# Reading a Nanobody Interface, One Swap at a Time

The surface covered by this binder was a compact and largely greasy patch, formed by a stretch of helix, the short strand segment just before it, and a loop from farther along the chain. Small and medium-sized nonpolar side chains made up most of it, with a few polar groups among them. Such a surface rewards side chains that fill space against it, and it offers only a few places for hydrogen bonds.

The target was a DUF4936 domain-containing protein from Burkholderiales. The binder was a nanobody, a single antibody domain that reaches its target mainly through three loops, CDR1, CDR2 and CDR3. Every structure here was modelled, and every effect on binding was a computed interface score, not a laboratory measurement.

Target sequence: MARRLYVYYRVPQALLAATVAAVRQVQTALAAAHPGLQTELLRRPELRDGEVTLMETYAGPLSEAVFAAITQATSALPQPRHSEWFQPLE

Starting nanobody sequence: QVQLQESGGGLVQAGGSLRLSCAASGNISGILIYGWYRQAPGKEREFVAAIFPNGITAYADSVKGRFTISRDNAKNTVYLQMNSLKPEDTAVYYCASNFTKYWGQGTQVTVSS

The predicted pose of the binder on its target:
């Protein structure tokens, strides 16, 4: 049951570099702890009111246990976190 | 829950200095980041400065070189030292933690010309 989780939020441009480093550290730890979990960090190319939209992506075996681990590991990352679930088409 | 209590606001002449404090209490062990935001009348709240546990800081361009964020872990307190104040720095200043998850009540800073 392959699903994809997309989580996005906006951060001030001045916070971008530090936020990216924090998210990458969390995602690296999650990928190491959960075989098959793939992670990415994306941004929208445009600014909106001096802010950058970031998107965390998670793909692979997203069981309830893996989703709970993602939720806990990312709890201190930017808010509000907008989450969307997708599934590949056959 | 995290509670944030700001202090140190007031009236100051342009070119002057002011130090804001933000005392954190409650369930603070999981806090990643502290920040200062400000809101001038008729404007949206904007980012001012942030500090991470590893000591990395970030500043909005409008305050770089004039404002310094710091923290005292023993007192669970974050400071914003504001030097060379300008009338455009007039705003309500808010302390926040974990980006914008928790907010203080705000403290007024007024810079007269």
């Amino acid at each position: 049951m392959a699903r994809r989780l997309y989580v996005y939020y906006r951060v001030p441009q001045a916070l971008l570099a530090a936020t990216v480093a924090a998210v990458r550290q969390v995602q690296t730890a999650l990928a190491a702890a959960h075989p098959g979990l793939q992670t990415e960090l994306l941004r929208r190319p445009e600014l909106r009111d001096g802010e950058v939209t970031l998107m965390e992506t998670y793909a692979g075996p997203l069981s309830e246990a893996v989703f709970a681990a993602i939720t806990q590991a990312t709890s201190a990352l930017p808010q509000p976190r907008h989450s969307e679930w997708f599934q590949p088409l056959e | 829950q995290v509670q944030l209590q700001e202090s140190g606001g007031g009236l100051v002449q342009a070119g002057g200095s002011l130090r804001l404090s933000c005392a954190a209490s409650g369930n603070i062990s999981g806090i990643l980041i502290y920040g200062w935001y400000r809101q001038a009348p008729g404007k949206e709240r904007e980012f001012v400065a942030a500090i991470f546990p590893n000591g990395i800081t970030a500043y909005a361009d409008s305050v770089k070189g004039r404002f310094t964020i710091s923290r005292d872990n023993a007192k669970n307190t974050v400071y914003l030292q504001m030097n060379s104040l300008k009338p455009e720095d007039t705003a309500v200043y808010y302390c926040a933690s974990n980006f914008t998850k928790y907010w203080g009540q705000g403290t007024q800073v007024t810079v007269s010309s």

Residues were numbered sequentially along each chain, not by an antibody scheme. On the target, the patch comprised Val11 and Pro12 in the strand, Ala14, Leu15, Ala18, Thr19 and Ala22 in helix, and Ser75 to Gln79 in the loop.

In the starting model, the binder's Phe99, in CDR3, lay against the target's Leu15, Thr19, Leu77 and Pro78. Its neighbor Thr100 formed a side-chain hydrogen bond to the backbone of Gln79, and Lys101 rested on that same residue. Leu32 in CDR1 and Asn98 in CDR3 both touched Ala76. Phe52 in CDR2 met Ala18, while the framework's Phe47 covered Pro12, Ala14 and Leu15. One blemish was the binder's Glu44, which sat near the target's Asp49, a residue of like charge. This starting design was the first incumbent, the design against which the next variant was judged.

## 1. Ala58 to Gly

The effect of Ala58 to Gly on binding was predicted to be negative, so the incumbent stayed as it was. Ala58 sat in CDR2, where it made only slight contact with the target's Ala14 and Leu15. Glycine has no side chain beyond a hydrogen, and the model of this variant did not settle into a trustworthy arrangement. So little contact was at stake that the contacts do not explain the loss.

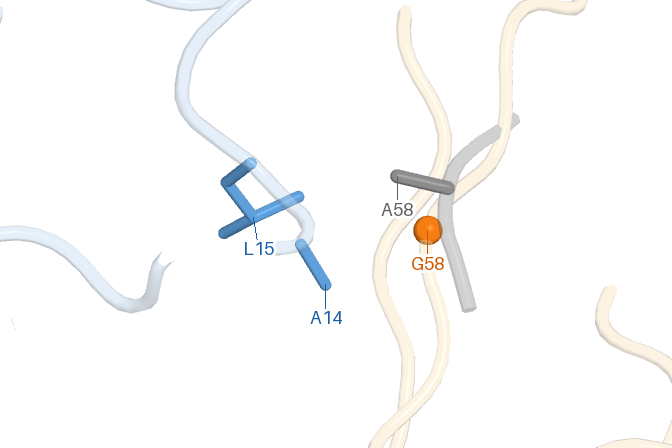
Close-up of Ala58 to Gly near the target's Ala14 and Leu15, with the old side chain in gray, the new one in orange and the target's residues in blue. Dashes in these pictures mark polar contacts in a single prediction; a bond that most other predictions lack is treated as absent in the text.

## 2. Phe99 to Arg

Phe99 to Arg was predicted to make binding weaker, and the incumbent was kept. Phe99 was the broad aromatic residue of CDR3, set against Leu15, Thr19, Leu77 and Pro78 of the target. Arginine is long and positively charged, and no reliable placement emerged for it. A likely reason is that a charged group was a poor substitute for a flat, nonpolar ring on so greasy a surface.

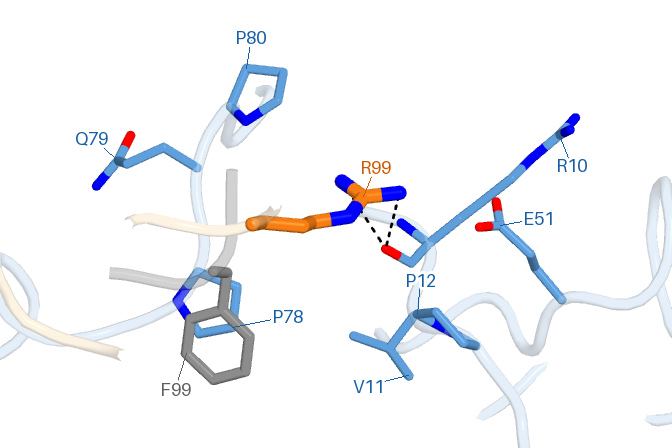
Close-up of Phe99 to Arg, with the target's Arg10, Val11, Pro12, Glu51, Pro78, Gln79 and Pro80 drawn.

## 3. Gly30 to Leu with Asn98 to Arg

Where Gly30 was changed to Leu and Asn98 to Arg, this binder's affinity was predicted to slip, and neither swap was carried forward. Both positions faced the target's Ala76: Gly30, in CDR1, only grazed it, while Asn98, in CDR3, rested firmly against it. Both replacements were much larger, and the model gave neither a dependable position. Crowding around the small Ala76 may have contributed, but the two swaps were made together, so the loss cannot be assigned to either.

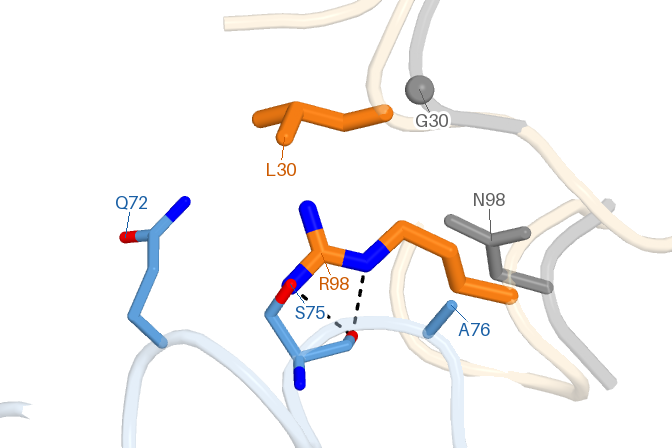
Close-up of Asn98 to Arg and Gly30 to Leu, with the target's Gln72, Ser75 and Ala76 drawn.

## 4. Tyr59 to Phe with Phe99 to Tyr

The effect of Tyr59 to Phe and Phe99 to Tyr on binding was predicted to be positive, and the pair became part of the new incumbent. In CDR2, residue 59 touched the target's Ala14 lightly both before and after its swap. In CDR3, Tyr99 kept all of Phe99's packing against Leu15, Thr19, Leu77 and Pro78, and added a hydrogen bond to Thr19. That bond is a plausible source of the gain, since tyrosine is in essence phenylalanine with a hydroxyl group. Even so, this variant alone could not separate the two swaps.

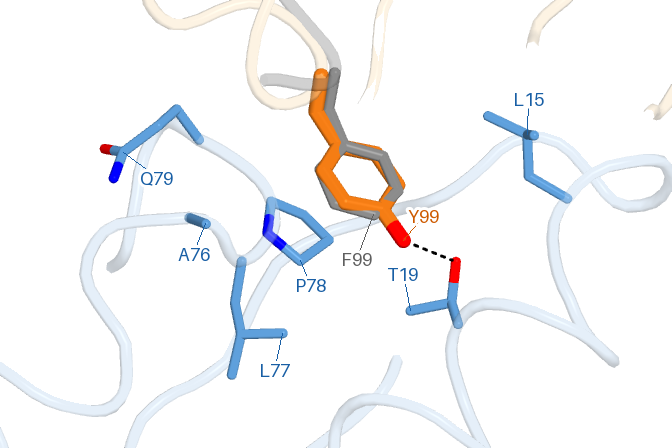
Close-up of Phe99 to Tyr, with the target's Leu15, Thr19, Ala76, Leu77, Pro78 and Gln79 drawn.

## 5. Ala58 to Val with Phe59 to Ile

Ala58 to Val and Phe59 to Ile together were predicted to make binding weaker, so the incumbent remained in place. These CDR2 neighbors both lay at the edge of the interface, Ala58 near the target's Ala14 and Leu15, and Phe59 near Ala14. Valine is bulkier than alanine, whereas isoleucine gives up phenylalanine's aromatic ring. Neither new side chain was placed convincingly, and the pairing left open which swap did the harm.

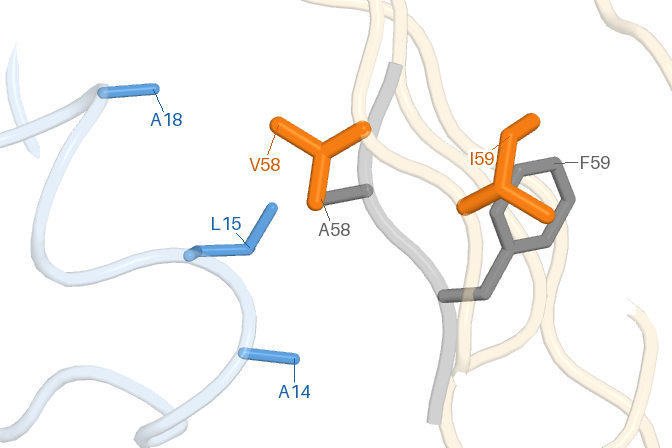
Close-up of Ala58 to Val and Phe59 to Ile, with the target's Ala14, Leu15 and Ala18 drawn.

## 6. Ala58 to Val

Where Ala58 was changed to Val on its own, this binder's affinity was predicted to slip, and the incumbent was retained. This variant kept Phe59, so it showed that valine at position 58 was unfavorable by itself. Alanine had only brushed Ala14 and Leu15, and the model could not position valine with confidence. The extra bulk may have been hard to accommodate beside the target's helix.

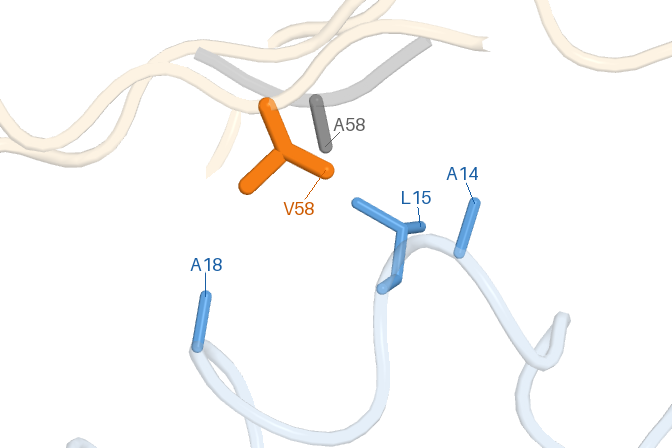
Close-up of Ala58 to Val, with the target's Ala14, Leu15 and Ala18 drawn.

## 7. Ile33 to Val

The effect of Ile33 to Val on binding was predicted to be positive, and Val33 was carried forward. Ile33, in CDR1, had made marginal contact with the target's Ala76; the slightly smaller valine made no lasting contact at all. Elsewhere, the binder's Lys101 gained a side-chain hydrogen bond to the backbone of the target's Ser75. The improvement may have come through that new bond, though how a change at position 33 would bring it about was not evident from the contacts.

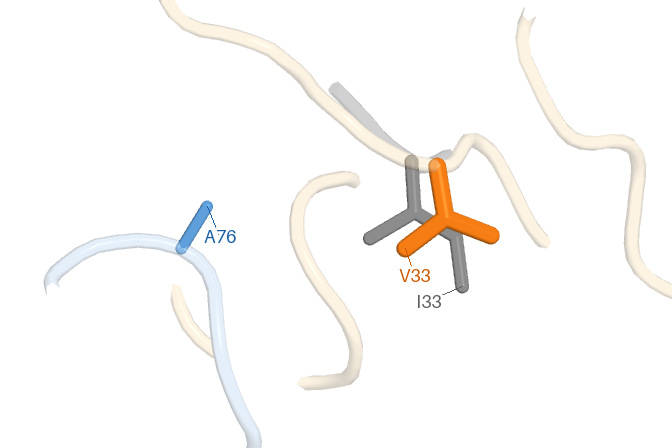
Close-up of Ile33 to Val, with the target's Ala76 drawn.

## 8. Gly30 to Ser, Tyr34 to Thr, Ala58 to Gly and Phe59 to Tyr

Gly30 to Ser, Tyr34 to Thr, Ala58 to Gly and Phe59 to Tyr, taken together, were predicted to make binding stronger, and all four entered the incumbent. Directly, they changed little. Residue 30 still grazed the target's Ala76, residue 34 touched nothing on the target in either form, and residues 58 and 59 kept their light contacts with the helix.

The differences lay nearby: the binder's Ala50 now met Leu15 and Tyr99 reached Val11, while Phe47 let go of Ala14. A small resettling of the binder could account for this, but no single swap can claim the gain. Notably, Gly58 had looked unfavorable alone in the starting design, yet it was acceptable in this company.

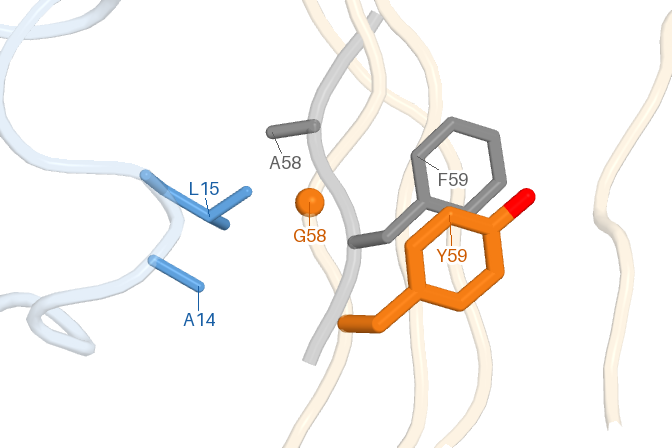
Close-up of Ala58 to Gly and Phe59 to Tyr, with the target's Ala14 and Leu15 drawn.

## 9. Tyr99 to Phe

Where Tyr99 was changed to Phe, this binder's affinity was predicted to slip a long way, and the incumbent kept its tyrosine. Phenylalanine still lay against Leu15, Thr19, Leu77 and Pro78, but the contact with Val11 and the hydrogen bond to Thr19 were both gone. Because only the hydroxyl had been removed, the variant suggested that this one polar group mattered greatly in an otherwise greasy setting.

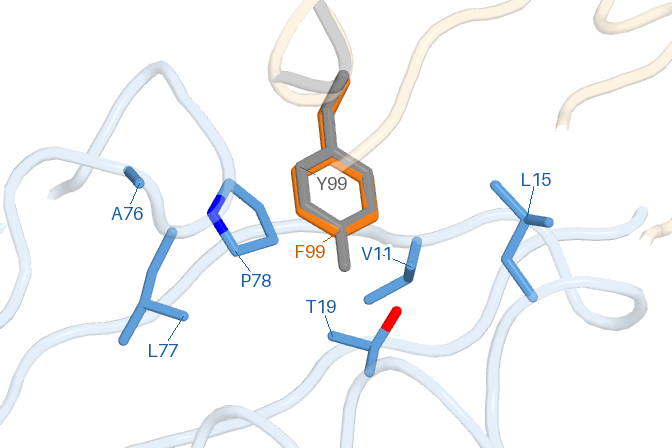
Close-up of Tyr99 to Phe, with the target's Val11, Leu15, Thr19, Ala76, Leu77 and Pro78 drawn.

## 10. Tyr99 to Glu

The effect of Tyr99 to Glu on binding was predicted to be strongly negative, and the incumbent was unchanged. Glutamate lacks the ring that had covered Val11, Leu15, Leu77 and Pro78, and it brings a negative charge. The model found no convincing position for it. Burying charge against nonpolar residues is generally costly, which probably contributed here.

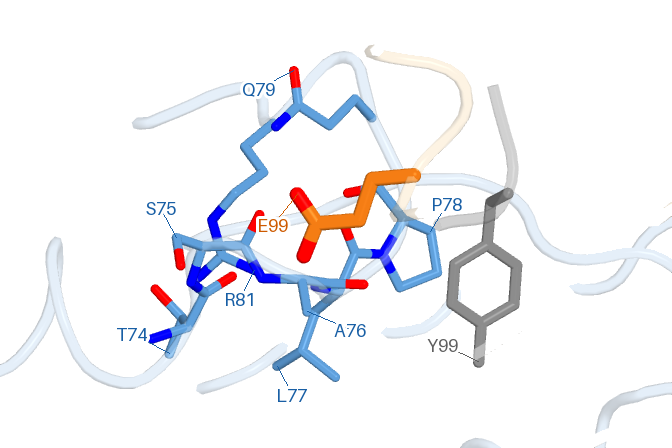
Close-up of Tyr99 to Glu, laid onto the earlier design's pose, with the target's Thr74, Ser75, Ala76, Leu77, Pro78, Gln79 and Arg81 drawn.

## 11. Tyr99 to Ser

Tyr99 to Ser was predicted to make binding much weaker, so Tyr99 stayed. Serine does carry a hydroxyl group, but on a very short side chain with no ring. The modelled complex lost its dependable arrangement. The likeliest reading is that a hydroxyl could not compensate for the missing aromatic surface.

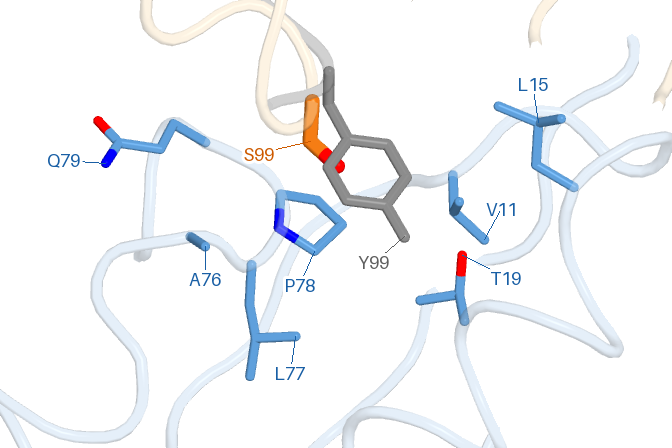
Close-up of Tyr99 to Ser, laid onto the earlier design's pose, with the target's Val11, Leu15, Thr19, Ala76, Leu77, Pro78 and Gln79 drawn.

## 12. Pro53 to Arg

Where Pro53 was changed to Arg, this binder's affinity was predicted to climb, and Arg53 joined the incumbent. Position 53, in CDR2, had no lasting contact with the target before or after the swap. Around it, the binder's Ile56 came to rest on Ala18, while Lys101 lost its packing on Gln79. Any benefit was therefore presumably indirect, and the contacts do not settle how it arose.

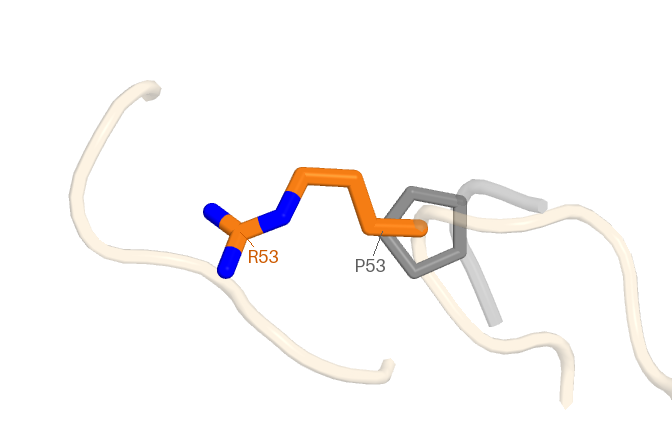
Close-up of Pro53 to Arg, where no target residue was close enough to be drawn.

## 13. Gly58 to Ala with Tyr99 to Phe

The effect of Gly58 to Ala and Tyr99 to Phe on binding was predicted to be negative, and the incumbent held. Ala58 brushed Ala14 and Leu15 just as Gly58 had. Phe99 kept the ring's packing but again lost the hydrogen bond to Thr19, a loss that fits the earlier result for phenylalanine here. Contacts also shifted elsewhere: Phe47 regained Ala14 and Lys101 regained Gln79, while Ala50 left Leu15 and Ile56 left Ala18. The share owed to position 58 remained unknown.

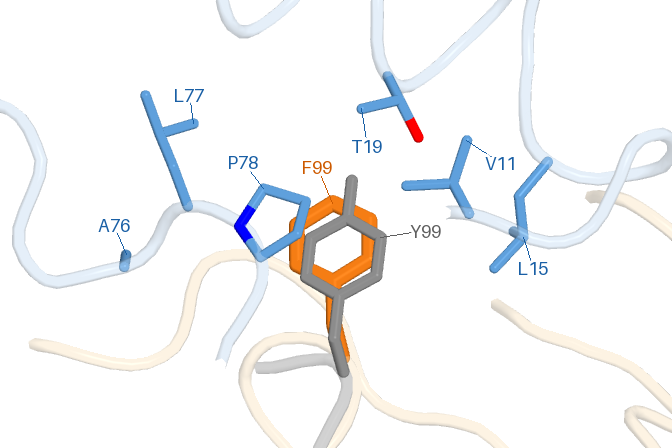
Close-up of Tyr99 to Phe, with the target's Val11, Leu15, Thr19, Ala76, Leu77 and Pro78 drawn.

## 14. Ile56 to Glu

Ile56 to Glu was predicted to make binding no different, to within a small margin, and the incumbent retained Ile56. This CDR2 residue lay on the target's Ala18, and glutamate held the same contact despite its charge. Lys101 also returned to Gln79. A side chain that can keep part of its length against alanine while its charged end stays in water might be tolerated in this way.

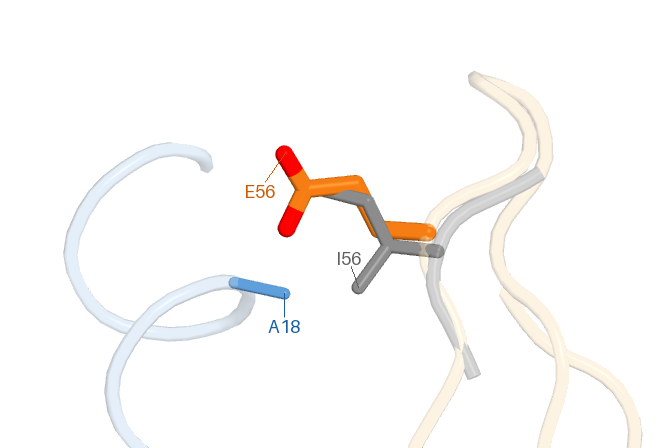
Close-up of Ile56 to Glu, with the target's Ala18 drawn.

## 15. Tyr99 to Phe with Thr100 to Lys

Where Tyr99 was changed to Phe and Thr100 to Lys, this binder's affinity was predicted to slip severely, and both swaps were set aside. Phe99 packed as before without its bond to Thr19. Lys100 gave up threonine's hydrogen bond to the backbone of Gln79 and formed a salt bridge with the target's Glu51, while Lys101 packed on Gln79 again. The new attraction evidently did not offset the two lost hydrogen bonds, though the effects of the two swaps could not be separated.

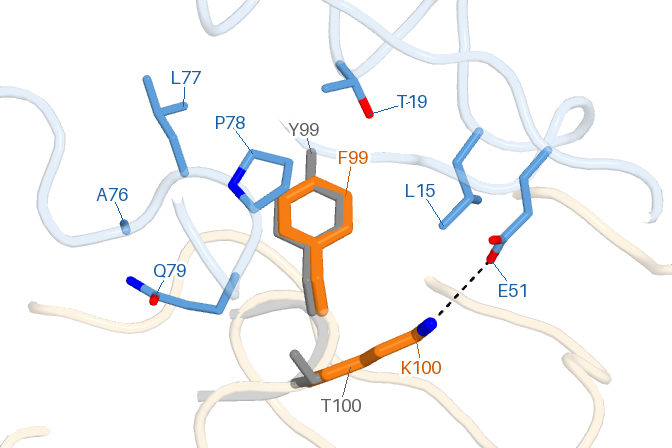
Close-up of Tyr99 to Phe and Thr100 to Lys, with the target's Leu15, Thr19, Glu51, Ala76, Leu77, Pro78 and Gln79 drawn.

## 16. Tyr99 to Ser

The effect of Tyr99 to Ser on binding was again predicted to be strongly negative, now with Arg53 in the background, and the incumbent stood. The tyrosine's contacts with Leu15, Thr19, Leu77 and Pro78 had no credible replacement in the model. As before, serine was probably too small to cover the surface that the ring had covered.

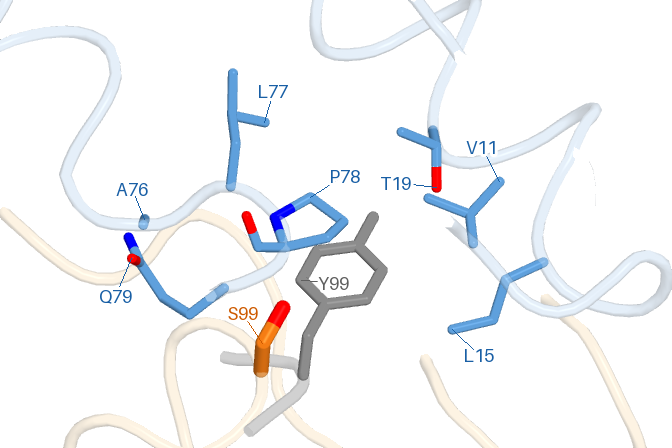
Close-up of Tyr99 to Ser, with the target's Val11, Leu15, Thr19, Ala76, Leu77, Pro78 and Gln79 drawn.

## 17. Thr100 to Leu

Thr100 to Leu was predicted to make binding much weaker, and Thr100 was kept. Leucine packed against the target's Pro80, and Lys101 touched Gln79, but the hydrogen bond from Thr100 to the backbone of Gln79 disappeared. Leucine has no polar group with which to replace it, and the added greasy contact apparently fell short of making up the difference.

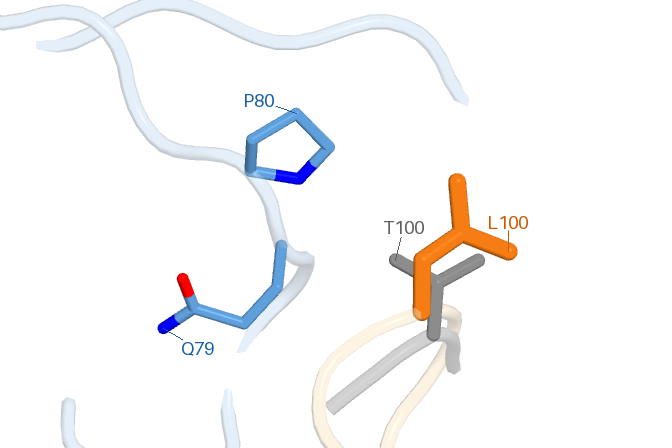
Close-up of Thr100 to Leu, with the target's Gln79 and Pro80 drawn.

## The design that emerged

The best design was the incumbent established by Pro53 to Arg. It differed from the start by Gly30 to Ser, Ile33 to Val, Tyr34 to Thr, Pro53 to Arg, Ala58 to Gly and Phe99 to Tyr; position 59 had returned to tyrosine. Its predicted binding was far better than that of the starting design, and its modelled interface was a confident one.

Final nanobody sequence: QVQLQESGGGLVQAGGSLRLSCAASGNISSILVTGWYRQAPGKEREFVAAIFRNGITGYADSVKGRFTISRDNAKNTVYLQMNSLKPEDTAVYYCASNYTKYWGQGTQVTVSS

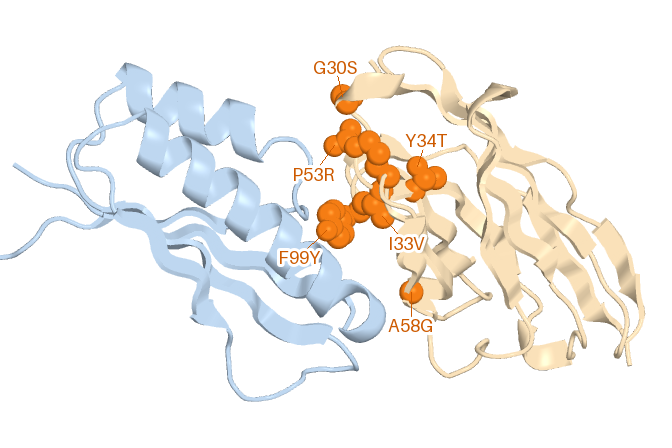
The whole final complex, with the target in pale blue, the binder in pale orange, and the side chains that differ from the start as orange spheres.

## What this target wants from a binder

The predictions favored, above all, a tyrosine at position 99. Its ring covered the target's Leu15, Thr19, Leu77 and Pro78, and its hydroxyl group coincided with a hydrogen bond to Thr19. Phenylalanine kept the ring but lost the bond, and serine, glutamate and arginine gave up the ring altogether; none was favored over tyrosine. Next to it, position 100 called for a small side chain able to hydrogen-bond to the backbone of Gln79, as threonine did. Leucine lost that bond and fared far worse, and lysine did too, though only alongside a second swap.

Around this center, Leu32 and Asn98 covered Ala76, and Phe47, Ala50 and Phe52 covered the greasy strand and helix. Lys101 added a bond to the backbone of Ser75. Most of these residues were never varied, so their importance rests on contacts alone; Asn98 was changed only with Gly30.

At position 58 the predictions favored something small. Valine was unfavorable even alone, while glycine did poorly in the starting design but was accepted within a group of four swaps. Position 56 tolerated either isoleucine or glutamate. Val33 and Arg53 helped without lasting contact of their own, a reminder that useful changes need not touch the target. The separate contributions of Ser30, Thr34 and residue 59 remained unresolved.

What the predictions advised against was replacing the ring at 99 with charge or with a small side chain, sacrificing the hydrogen bonds to Thr19 or Gln79 for new contacts elsewhere, and adding bulk at position 58.